Swapping residues in a minibinder against corrinoid adenosyltransferase

The target was corrinoid adenosyltransferase from Actinomycetota.

Target sequence: MTVNLTRIYTRLGDGGETHLGDMSRVAKTHPRIEAYGTVDELTAQVGLALTIDDLPQEYADWLRRVQNDLFDVGADISAPEDPERERLRVLPEQVTWLEERCDEVNATLQPLKSFVMPGGTRAAAQLHVCRTVCRRAERRAIAAGEELNPEVVRYLNRLSDLLFILSRGANRGEEPLWEPGKYR

Starting binder: MEEAREILEDYAAAMEFQVLLGSGEYEFRTQVNVMEAVLEDIFEEFDLTEEEKEELREYLRDVLRGAVEWMVEERGQPYSELIDAVKGVI

All structures and changes in binding described here came from computation, and none was measured.

1. The first design changed the binder's Ala14 to Trp, Gly22 to Asp and Gln77 to Tyr. Ala14 had rested against target Phe115 and Trp178, Gly22 had only grazed the surface, and Gln77 had hydrogen-bonded to target Asn157. The design ranked lower, so the starting binder remained the current lead. Trp14 and Tyr77 kept the same partners, and Asp22 gained a salt bridge to target Arg139. Those contacts did not explain the loss, though the loop may have needed glycine's flexibility.

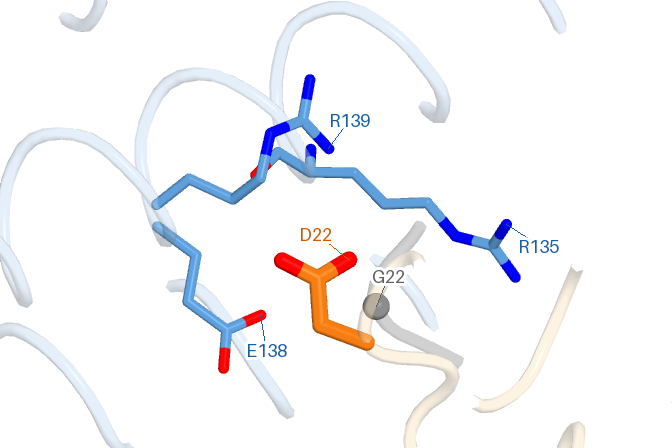
Gly22 to Asp is shown near target Arg135, Glu138 and Arg139, with the old residue gray, the new one orange and target residues blue. Throughout, dashed lines are the polar contacts of just the one model drawn; the description keeps to bonds found in a majority of the models.

2. Next came Met15 to Phe and Ser23 to Met. Met15 had lain against target Phe115, while Ser23, in the loop after the first helix, had brushed target Arg135 and Asn157. Predicted affinity increased, and this became the current lead. Phe15 met the same target ring, plausibly a better match for an aromatic side chain. Met23 made little contact, but the backbones of binder Gly22 and Gly24 gained hydrogen bonds to target Arg135 and Asp161, respectively. Binder Glu27 lost its salt bridge to target Arg131. Either swap could have supplied the gain.

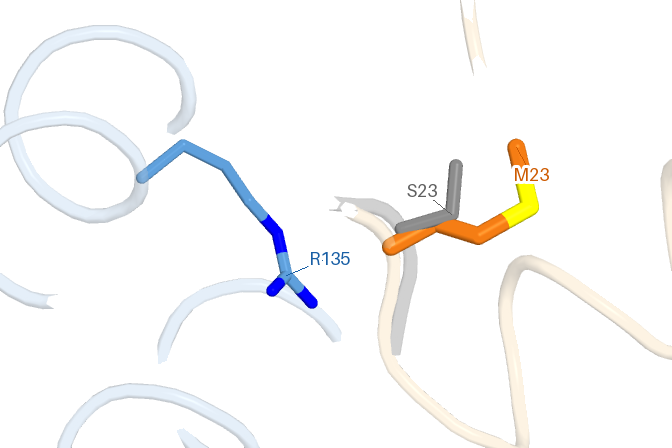
Ser23 to Met is shown beside target Arg135.

3. This design swapped Leu21 to Ile and Thr30 to Ile. The Leu21 backbone had hydrogen-bonded to target Arg139, and Thr30 had leaned on target Phe164. The modelled interaction got much weaker. Both contacts survived, leaving the cause unclear. Isoleucine's branching near the backbone may have strained the end of the first helix, or its bulk may have fitted poorly at position 30.

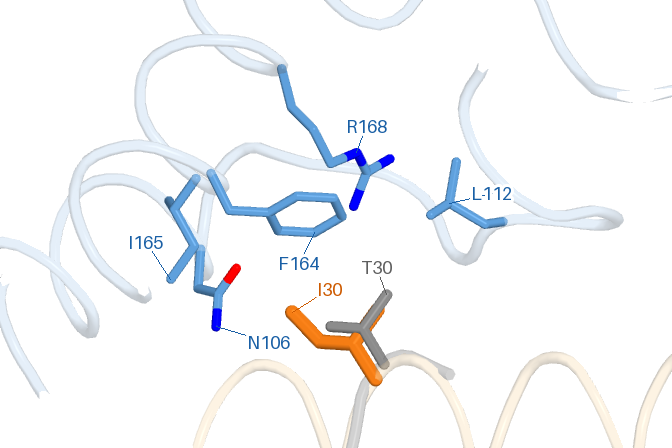
Thr30 to Ile is shown among target Leu112, Phe164, Ile165 and Arg168.

4. Ala14 to Thr was paired with Leu21 to Val. Ala14 had touched target Phe115 and Trp178, and Leu21 had bonded through its backbone to target Arg139. Predicted binding was reduced. These contacts persisted, but binder Gly24 lost its bond to target Asp161. Both new residues branch near the backbone and favor helices less than those they replaced, which may have unsettled the first helix.

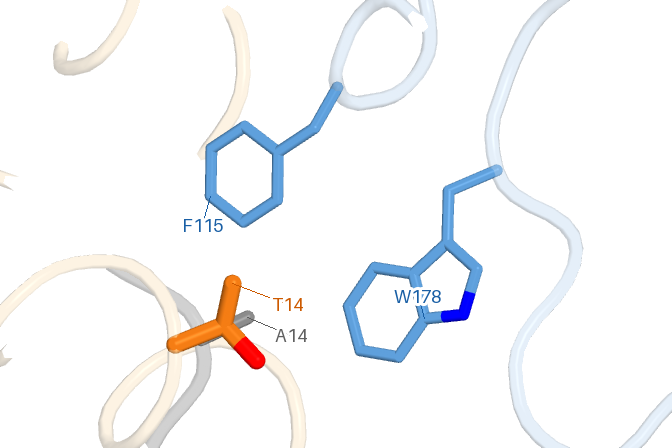
Ala14 to Thr is shown with target Phe115 and Trp178.

5. Three swaps came together: Phe15 to Tyr, Glu27 to Lys and Val34 to Ala. On the target, Phe15 had contacted Phe115, Glu27 had sat by Asp161 and Phe164, and Val34 had covered Leu112, Ser114 and Phe115. The design ranked far lower. Tyr15 kept its partner, but Lys27 brought a positive charge near target Arg131, and Ala34 reached only target Phe115. Repulsion and lost packing probably both contributed.

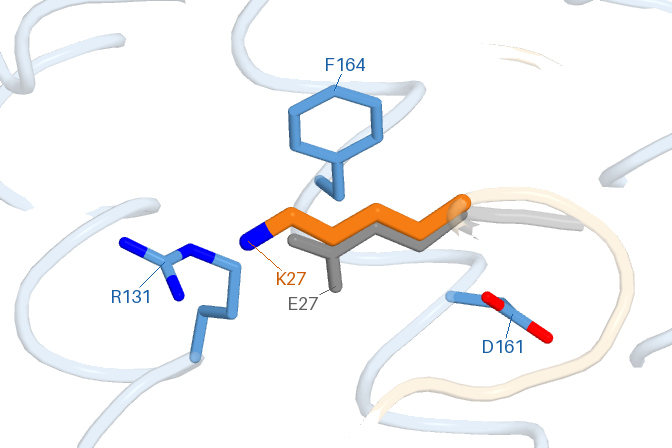
Glu27 to Lys is shown near target Arg131, Asp161 and Phe164.

6. The swaps were Gln18 to Leu, Met23 to Tyr and Val38 to Trp. All three old residues had only skimmed the target: Gln18 at Phe115, Met23 at Arg135 and Asn157, and Val38 at Lys113. The combination was expected to hurt. Leu18 settled against target Phe115, while Trp38 bonded to the backbone of target Lys113 and covered target Ser114, Phe115 and Trp178. However, binder Tyr11 lost its hold on target Ser114 and Phe115, suggesting that the added bulk displaced a more useful contact.

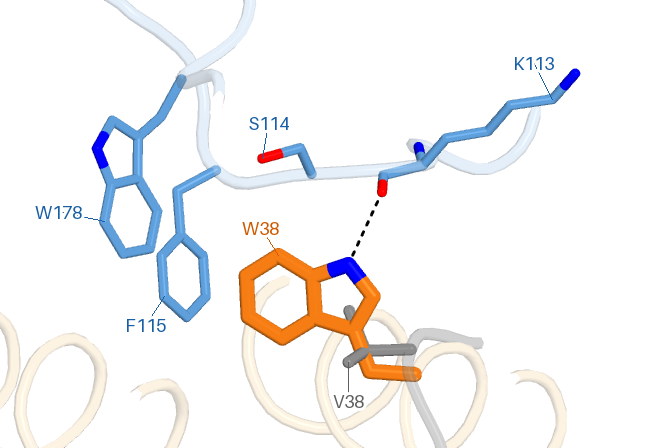
Val38 to Trp is shown with target Lys113, Ser114, Phe115 and Trp178.

7. Two neighbors in the loop changed, Met23 to Phe and Gly24 to Ala. Met23 had made little contact, whereas the Gly24 backbone had bonded to target Asp161. Predicted affinity decreased sharply. Phe23 remained peripheral, and Ala24 pressed against target Asn157 and Asp161 without that hydrogen bond. The turn may have had too little room for even a methyl group, though the effect of Phe23 could not be separated.

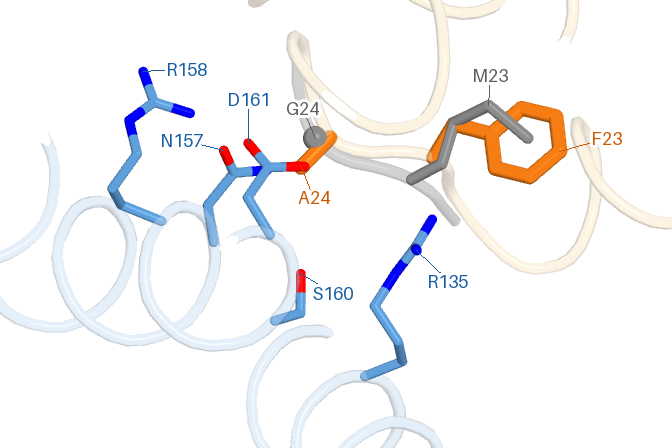
Gly24 to Ala and Met23 to Phe are shown near target Arg135, Asn157 and Asp161.

8. This design combined Tyr11 to Arg, Ala14 to Leu and Met23 to Gln. Tyr11 had hydrogen-bonded to target Ser114 and nestled against target Phe115, Trp178 and Pro180. Ala14 had shared the two aromatic partners, and Met23 had lain at the margin. Predicted binding was greatly reduced. Leu14 kept its contacts, but Arg11 lost target Ser114, binder Phe15 left target Phe115, and both loop glycines lost their hydrogen bonds. Such scattered losses suggested that the binder had shifted.

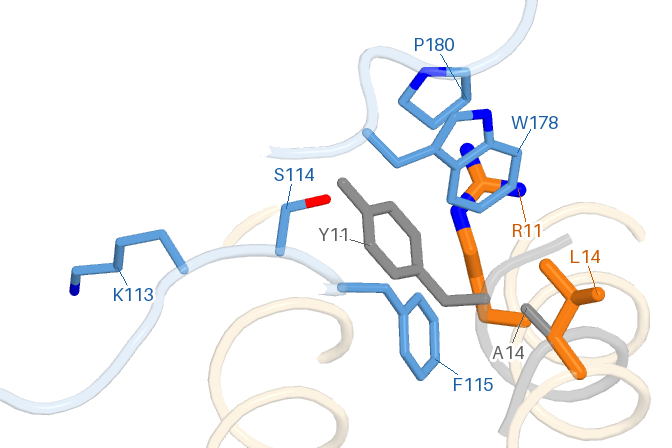
Tyr11 to Arg and Ala14 to Leu are shown with target Ser114, Phe115, Trp178 and Pro180.

9. Tyr11 to Ser came with Gln18 to Phe and Met23 to His. Tyr11 had spanned target Ser114, Phe115, Trp178 and Pro180, while the other two had hardly engaged the target. The design ranked much lower. Phe18 reached target Phe115 and His23 hydrogen-bonded to target Arg135, but Ser11 made almost no contact. The additions apparently could not make up for the missing tyrosine ring.

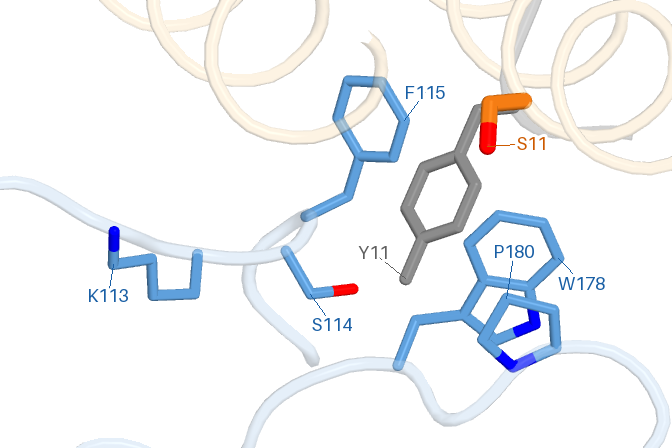
Tyr11 to Ser is shown beside target Ser114, Phe115, Trp178 and Pro180.

10. The next swaps were Glu25 to Arg, Val38 to Asn and Glu81 to Arg. Glu25 had formed a salt bridge with target Arg158, which Glu81 only brushed in the current lead, and Val38 had grazed target Lys113. The modelled interaction got weaker. Arg25 paired with target Glu99 but also lay against the positive Arg158, while Asn38 and Arg81 found no lasting partners. Replacing two acids with bases near a target arginine was probably unfavorable.

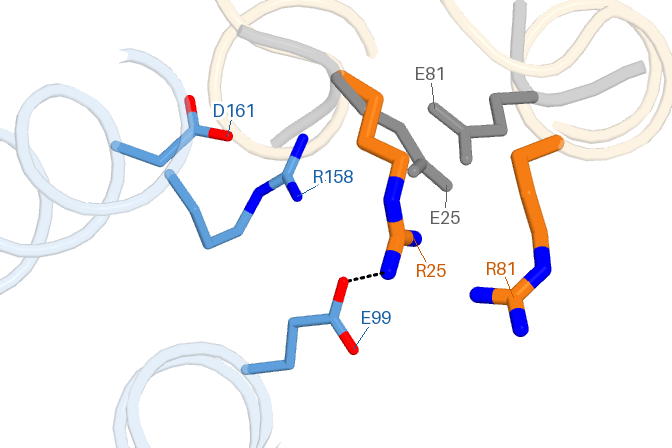
Glu25 to Arg and Glu81 to Arg are shown near target Glu99, Arg158 and Asp161.

11. Asp10 to Glu was tried with Tyr26 to Leu. Asp10 had scarcely reached target Trp178 and Arg184. Tyr26 had sat among target Cys102, Arg158, Asp161 and Ile165, with hydrogen bonds to target Asp103 and the Glu99 backbone. Predicted affinity decreased. Glu10 gained a salt bridge to target Arg184, and Leu26 retained some packing but lost both side-chain hydrogen bonds. This pocket seemed to favor a ring with a polar tip.

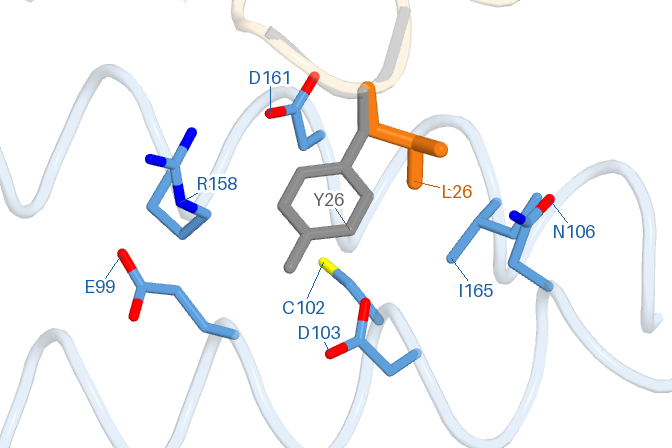
Tyr26 to Leu is shown among target Glu99, Cys102, Asp103, Asp161 and Ile165.

12. This design changed Gln18 to His and Met23 to Val. Gln18 had lightly touched target Phe115, and Met23 had skirted target Arg135 and Asn157. The pair was expected to hurt. His18 rested on target Phe115 and Val23 stayed marginal, but binder Gly24 lost its bond to target Asp161. Valine may have altered the shape of the loop.

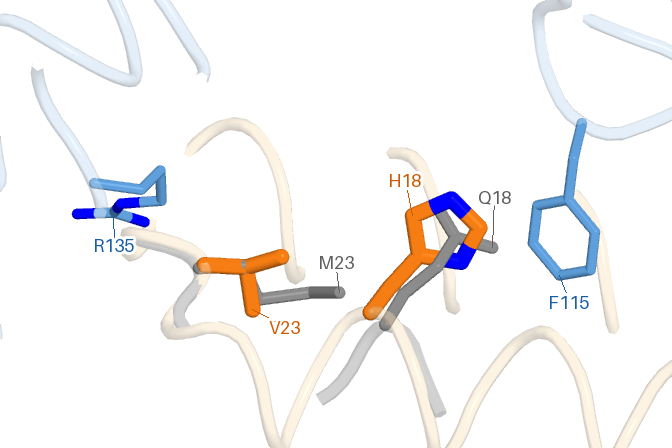
Met23 to Val and Gln18 to His are shown with target Phe115 and Arg135.

13. Val34 to Ala, Ala37 to Gly and Arg75 to Met were made together. Val34 had covered target Leu112, Ser114 and Phe115, and Ala37 had just reached Leu112. Arg75 had paired with target Glu138 while close to the positive target Arg135. The modelled interaction got far weaker. Ala34 now touched only target Leu112 and Lys113, Met75 lay against target Glu138 and Ile142, and binder Tyr11 lost its hydrogen bond. Reduced packing and a helix-loosening glycine were plausible causes.

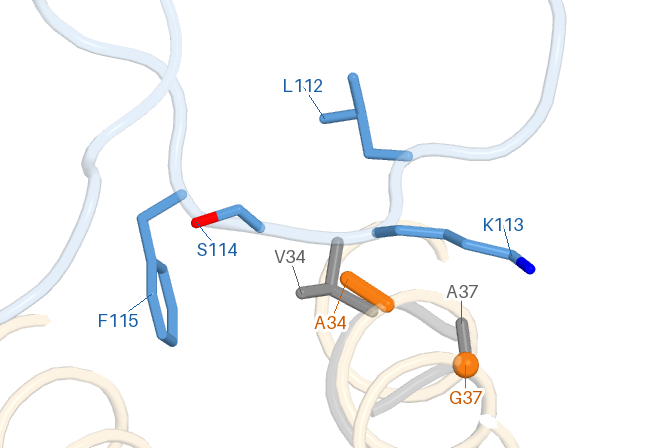
Val34 to Ala and Ala37 to Gly are shown beside target Leu112, Lys113, Ser114 and Phe115.

14. Gln18 to Met accompanied Val34 to Trp. Gln18 had grazed target Phe115, and Val34 had fitted against target Leu112, Ser114 and Phe115. The design ranked far lower. Its placement on the target was too uncertain for new contacts to be read. Tryptophan may simply have been too large for the space valine filled.

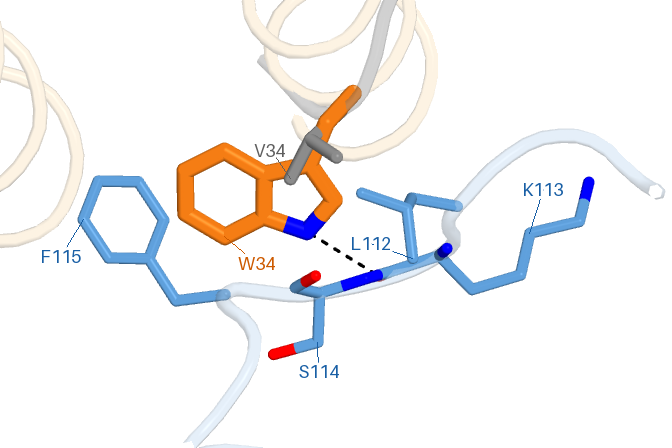
Val34 to Trp is shown with target Leu112, Lys113, Ser114 and Phe115.

15. The swaps were Glu25 to Pro, Glu27 to Gln and Arg75 to Tyr. Glu25 and Arg75 had formed salt bridges with target Arg158 and Glu138, respectively. Glu27 had sat near target Asp161 and Arg75 near target Arg135, each beside a like charge. Predicted binding was improved, making this the current lead. Pro25 rested against target Arg158, Gln27 kept its backbone bond to target Asp161 and its contact with Phe164, and Tyr75 lay on target Arg139 and Ile142. Relief of repulsion may have helped, as may proline's rigidity at the start of the second helix.

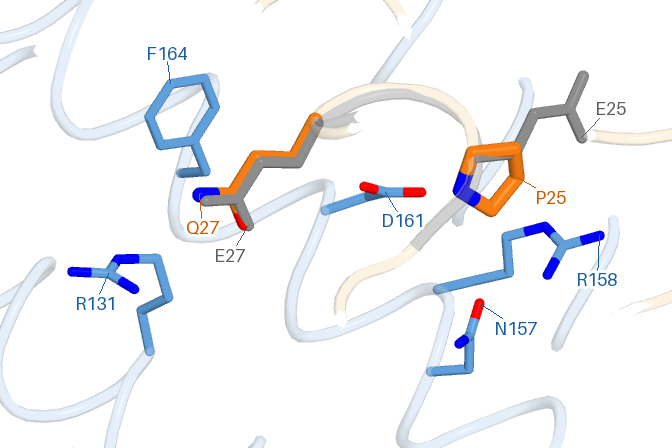
Glu27 to Gln and Glu25 to Pro are shown near target Arg131, Arg158, Asp161 and Phe164.

16. Next came Leu20 to Glu, Lys53 to Arg and Arg65 to Glu, at helical positions with no persistent target contact. The design ranked higher and became the current lead. The new residues had no steady partners either, so contacts did not explain the gain. A more negative binder may have suited the arginine-rich site, or the swaps may have steadied the binder's own fold.

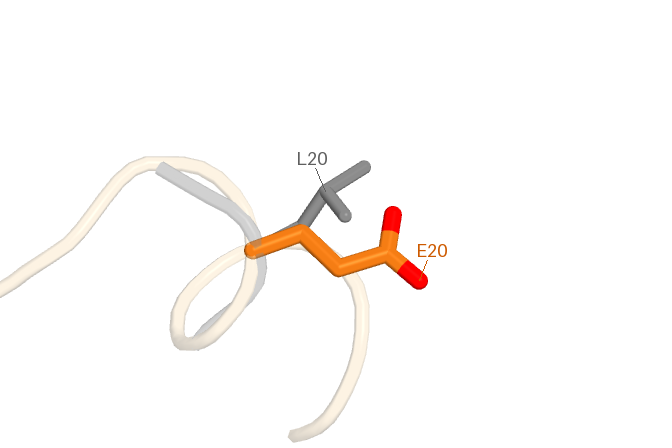
Leu20 to Glu is shown, with no target residue near enough to draw.

17. This design changed Phe15 to Met, Met23 to Thr and Gln27 to Glu. In the current lead, Phe15 had contacted target Phe115, the Met23 backbone had bonded to target Asn157, and Gln27 had touched target Asp161 and Phe164. Predicted affinity decreased. Met15 kept its partner, Thr23 lost the backbone bond, and Glu27 again placed an acid beside target Asp161. The result fitted the idea of repulsion there without isolating it.

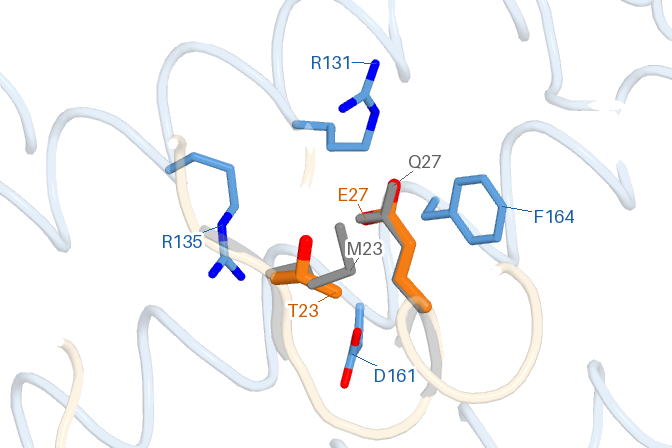
Gln27 to Glu and Met23 to Thr are shown with target Arg131, Arg135, Asp161 and Phe164.

18. Tyr11 to Glu was combined with Met23 to Gly and Asp41 to Gln. Tyr11 had engaged target Ser114, Phe115, Trp178 and Pro180, Met23 had bonded to target Asn157, and Asp41 had paired with target Lys113. Predicted binding was sharply reduced. Glu11 made only glancing contact, and Gln41 lost the salt bridge. Gly23 and binder Gln27 gained hydrogen bonds, but these probably could not offset the lost aromatic packing and charge pair.

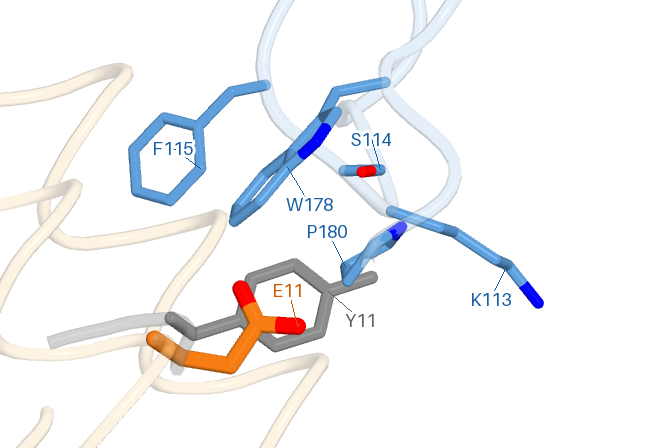
Tyr11 to Glu is shown near target Ser114, Phe115, Trp178 and Pro180.

Design 16 was the best overall and ranked far higher than the start, with a confidently predicted interface. It carried Met15 to Phe, Leu20 to Glu, Ser23 to Met, Glu25 to Pro, Glu27 to Gln, Lys53 to Arg, Arg65 to Glu and Arg75 to Tyr.

Final binder: MEEAREILEDYAAAFEFQVELGMGPYQFRTQVNVMEAVLEDIFEEFDLTEEEREELREYLRDVLEGAVEWMVEEYGQPYSELIDAVKGVI

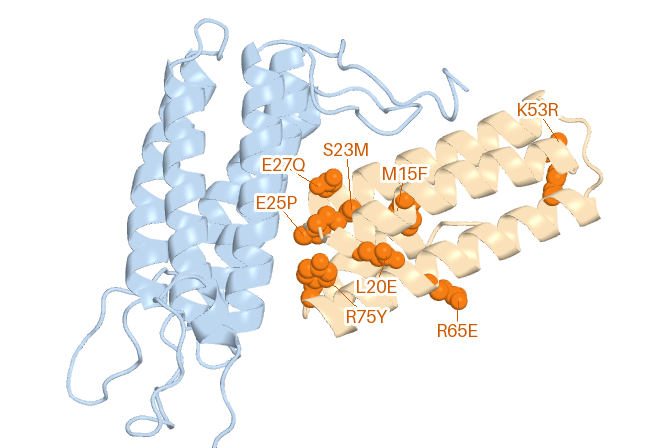
The final complex is shown with the target pale blue, the binder pale orange and the side chains that differ from the start as orange spheres.

The predictions favored a binder that held two patches. Around target Phe115 and Trp178, they favored Tyr11 for its ring and hydrogen bond, a small Ala14, an aromatic Phe15 and a medium-sized, nonpolar Val34. Along the target's helices, they favored Tyr26 in its pocket, Thr30 against target Phe164, and a loop of Gly22, Met23 and Gly24 that bonded through its backbone. Uncharged Pro25, Gln27 and Tyr75 were preferred as a group on this surface of mixed charge.

The predictions argued against replacing Tyr11 or Tyr26, shrinking or greatly enlarging Val34, putting isoleucine or valine at binder position 21, and setting positive charges near target Arg131 or Arg158. Extra contacts from binder positions 18 and 38 never came with a higher rank. Because every design combined swaps, these preferences were inferred from groups of changes, but new contacts seldom appeared to repay the loss of established ones.